Reading the swaps in an antibody Fv designed against a DUF6429 protein

The target is a DUF6429 domain-containing protein from the Terrabacteria group: MEWDTDKIDEMALAVMFFSMFDEKLFDDTYYARMWKGLSWAITDRMHEKGWIADPRSKNKSVVVSEEGRKLAEELAVKYFARK

The starting Fv, heavy and light variable domains: VH: EVQLQQSGAELVKPGASVKLSCTASGFTGDGGQVHWVKQRPEQGLEWIGRIDLLFDRIKYDPKFQGKATITADTSSNTAYLQLSSLTSEDTAVYYCARGNDDGYWGQGTTLTVSS VL: DIVLTQSQKFMSTSVGDRVSVTCKASQNVRSYLAWYQQKPGQSPKALIYSASKRFSGVPDRFTGSGSGTDFTLTISNVQSEDLAEYFCQQNLYFPYTFGGGTKLEIK

The site has three main parts: a strand-and-loop stretch from target L25 to Y31, a patch formed by G50, I52, A53 and V63 to S65, and a helical face carrying E66, E67, R69, K70, E73, E74 and V77. All structures and affinity changes here are computed predictions, and none comes from an assay. Numbering runs sequentially along each chain, with no antibody scheme applied. Each variant is compared with the working design, meaning the best one so far.

The first variant pairs heavy-chain F55L in CDR-H2 with heavy-chain G99Y in CDR-H3, and predicted affinity falls sharply. F55 normally rests against target I52, A53, V63, V64 and S65, while G99 just grazes target F26 and T29. After the swaps, the model cannot place the complex with confidence. Leucine may cover that broad patch less well than a ring, or tyrosine may not fit where glycine sits, and the pair cannot tell us which. The starting Fv remains the working design.

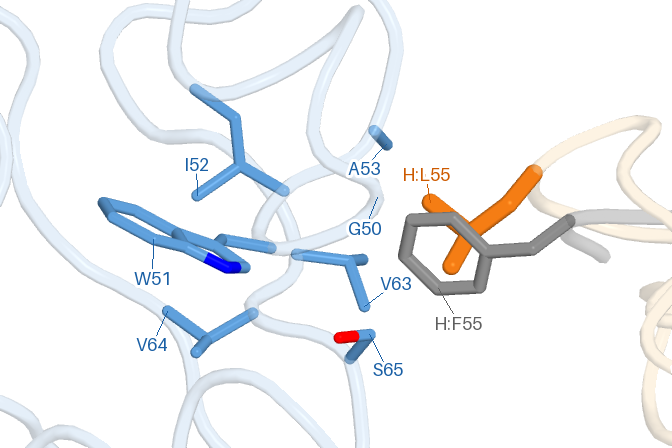
Heavy-chain F55L near target I52, A53 and V63 to S65, with the old side chain gray, the new one orange and target residues blue. Here and below, any dashes link polar atoms that lie close in one sampled model; the text follows the consensus of the predictions, so the two can differ.

Heavy-chain D102S in CDR-H3 together with light-chain R30L in CDR-L1 is expected to enhance affinity. R30 makes a salt bridge with target E73, hydrogen bonds to the K70 backbone and touches E74. Leucine gives these up and lies against E73 and V77, so a nonpolar contact may serve this end of the helix as well as an exposed ion pair does. Neither residue at heavy-chain 102 holds a steady contact in this comparison, though losing a negative charge near an acidic site could help. Heavy-chain Q33 and D52 also gain hydrogen bonds to target Y31. The credit cannot be divided, and both swaps enter the working design.

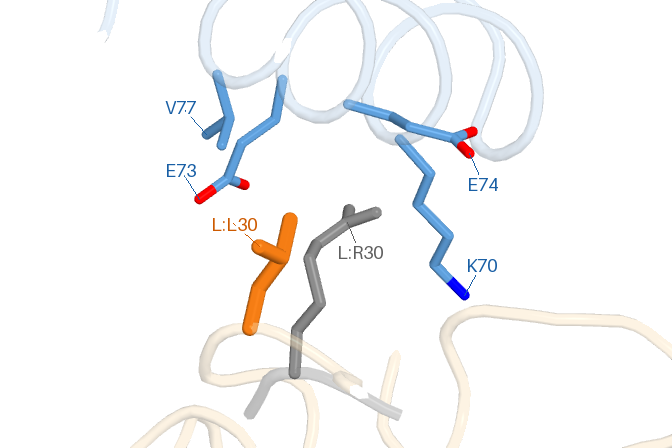
Light-chain R30L beside target K70, E73, E74 and V77.

With heavy-chain D30F in CDR-H1 and R50Y in CDR-H2, predicted affinity stays about level. D30 only brushes target F26, and phenylalanine finds no lasting partner. Position 50 trades a salt bridge with target E66 for a tyrosine hydrogen bond to E67, while heavy-chain N100 picks up E66. One polar contact may simply be replacing another. Neither swap is kept.

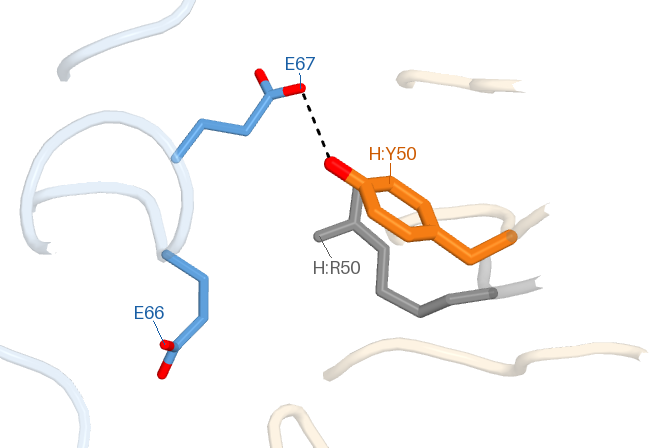
Heavy-chain R50Y with target E66 and E67.

Next come heavy-chain D52G in CDR-H2 and light-chain L92F in CDR-L3, which leave predicted affinity essentially unchanged. Glycine loses the D52 hydrogen bond to target Y31, but heavy-chain D56 forms one in its place. The larger ring at light-chain 92 keeps target K70 and also reaches E74, while heavy-chain F27 and Q33 lose contacts. Gains and losses plausibly cancel, and the working design stays as it is.

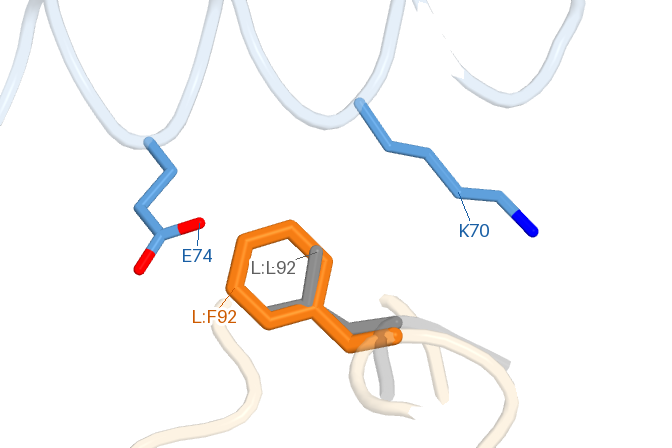
Light-chain L92F next to target K70 and E74.

Heavy-chain F27S in CDR-H1 plus light-chain S56Y in CDR-L2 is expected to make little difference to affinity. Serine gives up most of the contact that F27 makes with target F26, and tyrosine loses the faint touch of S56 on target D28. Removing an aromatic contact looks costly, so the result suggests that this particular one carries little weight. The pair is not carried forward.

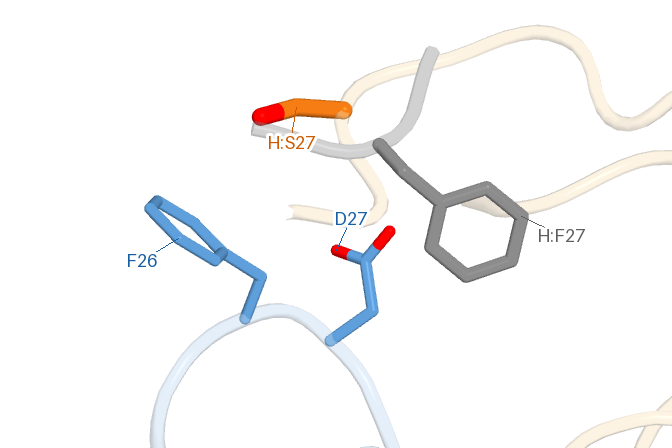
Heavy-chain F27S beside target F26 and D27.

Predicted affinity rises with heavy-chain T28P in CDR-H1 and D101N in CDR-H3. Threonine hardly reaches target F26, whereas proline sits against it and may also stiffen the loop. D101 has no steady contact, and asparagine comes lightly up to target D28, an approach that should be easier without a negative charge. Around them, heavy-chain V2 shifts from target D27 to F26, and hydrogen bonds form to E66 and E67 as two to Y31 disappear. Either swap could be responsible, and both join the working design.

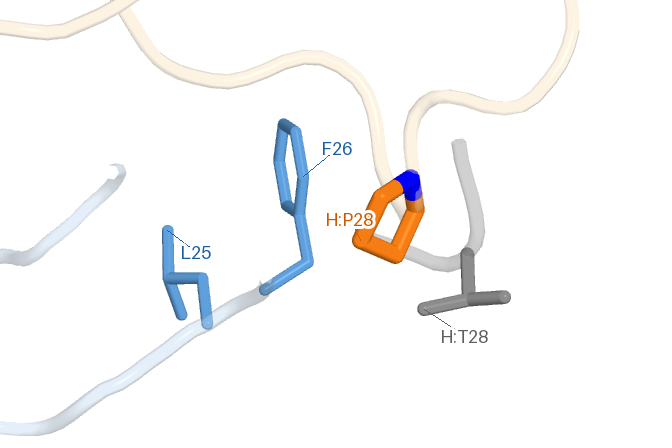
Heavy-chain T28P near target L25 and F26.

Heavy-chain N100P, alone in CDR-H3, is expected to reduce affinity. The asparagine lies against target T29, Y30 and E66, hydrogen bonding to the Y30 backbone and to E66. Proline keeps only the T29 contact, and heavy-chain V2 and light-chain F55 lose their hold on target F26 and D28. With no polar side chain and no backbone NH, proline seems poorly suited to following the edge of a strand. N100 stays.

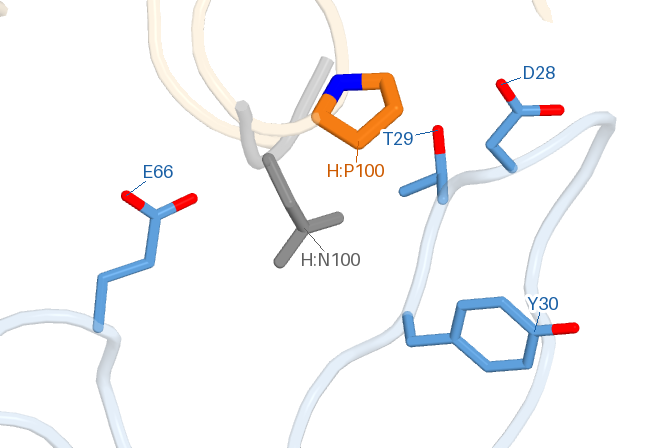
Heavy-chain N100P among target D28, T29, Y30 and E66.

Another single swap, heavy-chain R57H in CDR-H2, raises predicted affinity. Both side chains touch target G50, but histidine adds a hydrogen bond to E67. Nearby, an unfavorable approach between heavy-chain D52 and target E67 disappears, D52 and G32 regain hydrogen bonds to target Y31, and heavy-chain R50 forms a salt bridge with E66. The compact ring appears to let this whole polar network settle, even though heavy-chain Q33 loses its bond to E67. H57 becomes part of the working design.

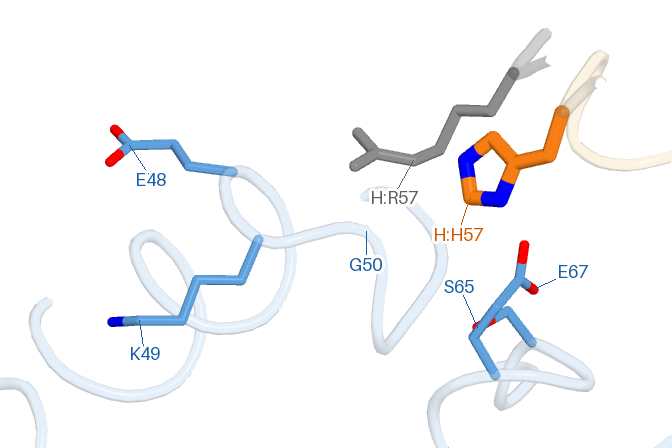
Heavy-chain R57H near target G50, S65 and E67.

When heavy-chain H57D is combined with G99K in CDR-H3, predicted affinity falls. Aspartate loses both target G50 and E67, as might be expected of an acid placed near a glutamate. The salt bridge from heavy-chain R50 to target E66 breaks, and heavy-chain D52 again sits close to the like charge of E67. G99 lightly touches target D28 and T29, while lysine only skims E66 and forms no salt bridge. Either swap may contribute, and both are dropped.

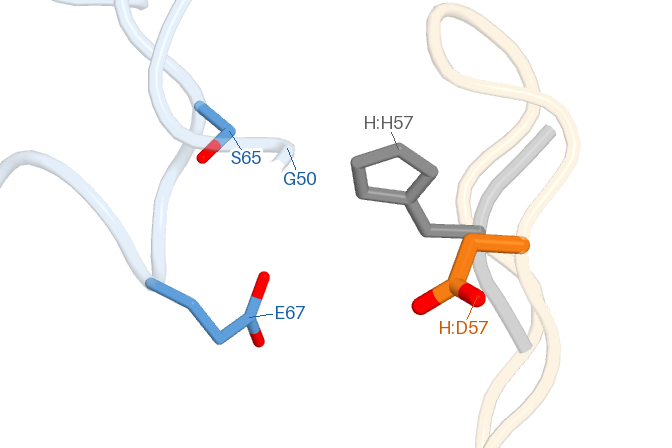
Heavy-chain H57D with target G50, S65 and E67.

Heavy-chain H57K with G103A in CDR-H3 is expected to reduce affinity greatly. Despite its positive charge, lysine makes no bond to target E67 and scarcely reaches G50. Alanine loses the backbone hydrogen bond from G103 to target D28, perhaps because even a methyl group alters the turn. Heavy-chain R50 and D52 also let go of target E66 and Y31. With two hydrogen-bonding positions disturbed, the loss cannot be assigned to one, and the working design is unchanged.

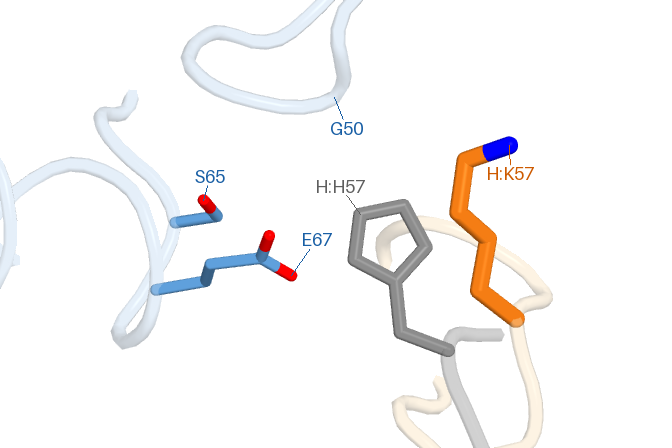
Heavy-chain H57K beside target G50, S65 and E67.

For heavy-chain G32M in CDR-H1 and N100W in CDR-H3, predicted affinity falls steeply. Methionine touches target F26 but forfeits the G32 backbone hydrogen bond to Y31. In the working design, N100 now bonds to the backbones of target D28 and Y30, and tryptophan abandons both to lean on E66. Heavy-chain D52 and F55 come away from Y31 too. The added bulk probably displaces the loops from the strand, and neither swap is retained.

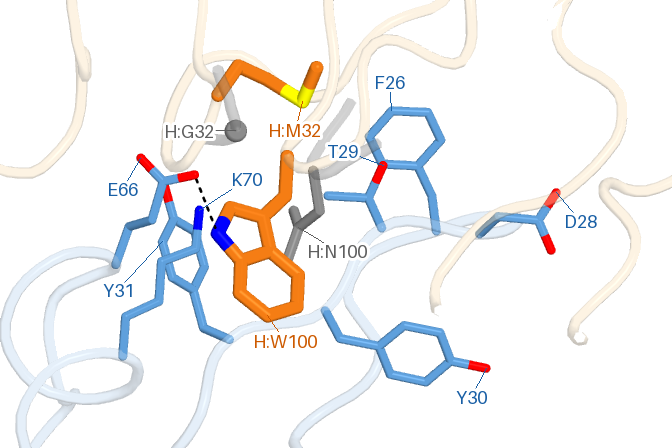
Heavy-chain N100W and G32M around target F26, D28, Y30, Y31 and E66.

Heavy-chain G31S in CDR-H1 holds predicted affinity roughly steady. Glycine grazes target L25, T29 and Y31, and serine still grazes L25 and Y31, while heavy-chain N100 gains a backbone hydrogen bond to target D28. There seems to be room for a small side chain but little for it to do, so G31 stays.

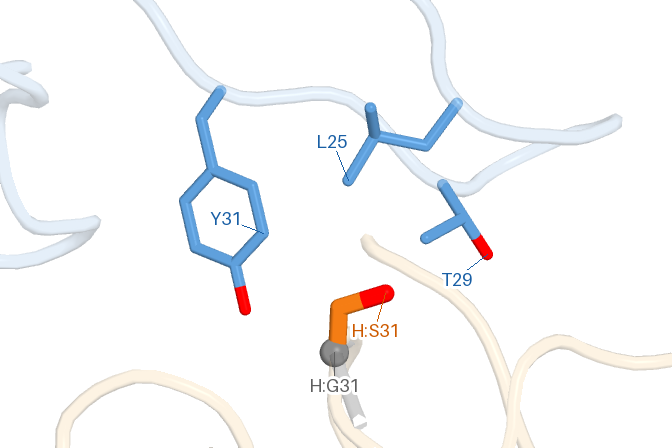
Heavy-chain G31S near target L25, T29 and Y31.

Heavy-chain V34I, also in CDR-H1, is expected to leave affinity much the same. Neither valine nor isoleucine has a steady contact with the target, which fits a quiet result from one extra carbon. Heavy-chain Y104 loses a hydrogen bond to target D27 at no evident cost. The working design keeps valine.

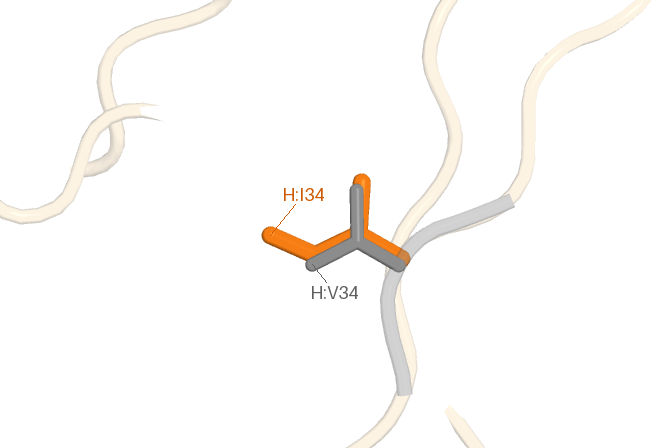
Heavy-chain V34I, with no target residue close enough to be drawn.

Heavy-chain G103N in CDR-H3 brings a large fall in predicted affinity. The backbone hydrogen bond to target D28 gives way to a glancing touch. Heavy-chain N100 gains contacts with target T29, but heavy-chain V2 loses F26, and D52 and F55 no longer lie against Y31. This swap isolates position 103 and agrees with the earlier alanine variant: the loop likely needs the small size or backbone freedom of glycine. G103 is retained.

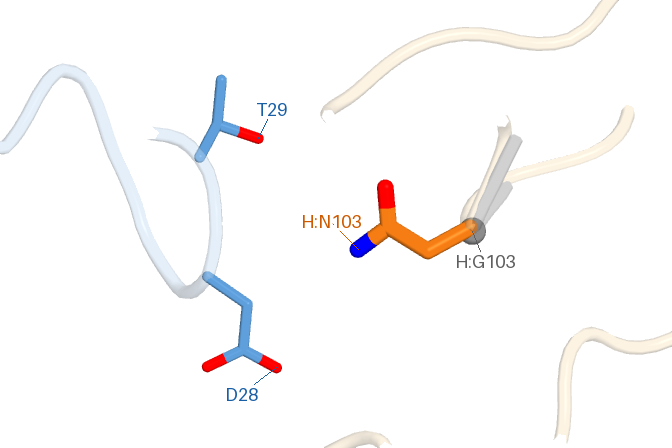
Heavy-chain G103N beside target D28 and T29.

Heavy-chain H57Q in CDR-H2 together with N100P in CDR-H3 is expected to reduce affinity markedly. Glutamine can hydrogen bond, yet it misses target E67 and hardly meets G50. Proline touches target T29 and Y31 but loses the bonds to the D28 and Y30 backbones, and heavy-chain D52 releases Y31. N100P alone lowered predicted affinity in an earlier working design, so it probably contributes here, while the share due to glutamine is unknown. Both are discarded.

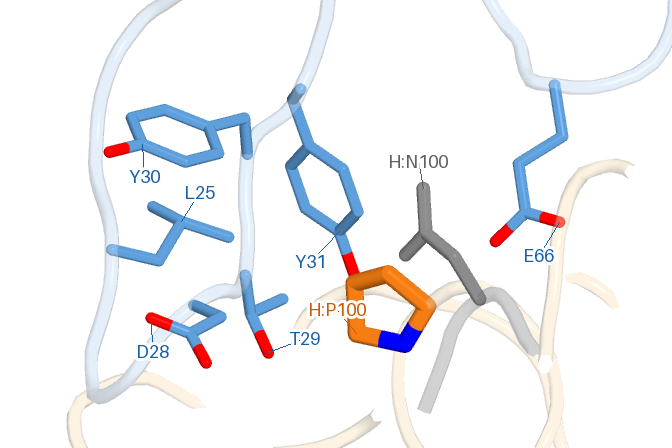
Heavy-chain N100P among target D28, T29, Y30, Y31 and E66.

The best design overall carries heavy-chain T28P, R57H, D101N and D102S with light-chain R30L. Its predicted affinity is far above that of the starting Fv, and its interface is modelled with confidence: VH: EVQLQQSGAELVKPGASVKLSCTASGFPGDGGQVHWVKQRPEQGLEWIGRIDLLFDHIKYDPKFQGKATITADTSSNTAYLQLSSLTSEDTAVYYCARGNNSGYWGQGTTLTVSS VL: DIVLTQSQKFMSTSVGDRVSVTCKASQNVLSYLAWYQQKPGQSPKALIYSASKRFSGVPDRFTGSGSGTDFTLTISNVQSEDLAEYFCQQNLYFPYTFGGGTKLEIK

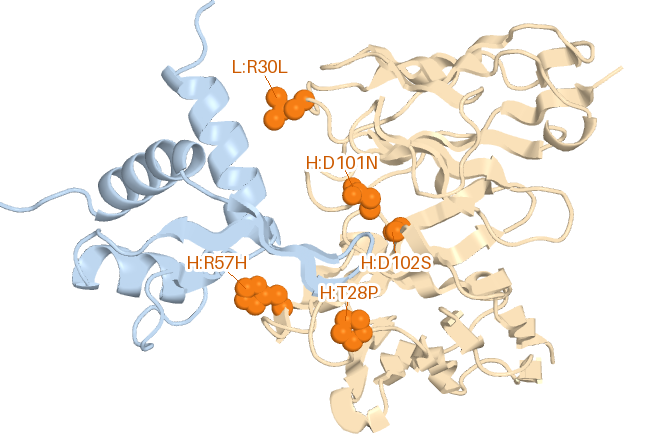
The final complex, with the target pale blue, the Fv pale orange and the side chains that differ from the start as orange spheres.

The predictions favor a compact, polar CDR-H3 with few negative charges along target D28 to Y30. In the final model, heavy-chain N100, N101, S102 and G103 all hydrogen bond to D28 through their backbones. Asparagine at 100 and glycine at 103 have the clearest support, since a single swap at either lowers predicted affinity.

On the acidic target pair E66 and E67, the predictions favor histidine at heavy-chain 57, with R50 supplying salt bridges. Nonpolar contacts flank this center: heavy-chain F55 on the patch around target I52 and V63, heavy-chain P28 on target F26, and light-chain L30 on target V77, although none was tested alone. Light-chain Y32, N91 and Y96 add hydrogen bonds along the helix, and these were never varied.

The things to avoid are proline at heavy-chain 100 and a side chain at 103. On the weaker evidence of paired swaps, the predictions also argue against bulk at heavy-chain 32, 99 or 100, leucine at 55, and aspartate, lysine or glutamine at 57.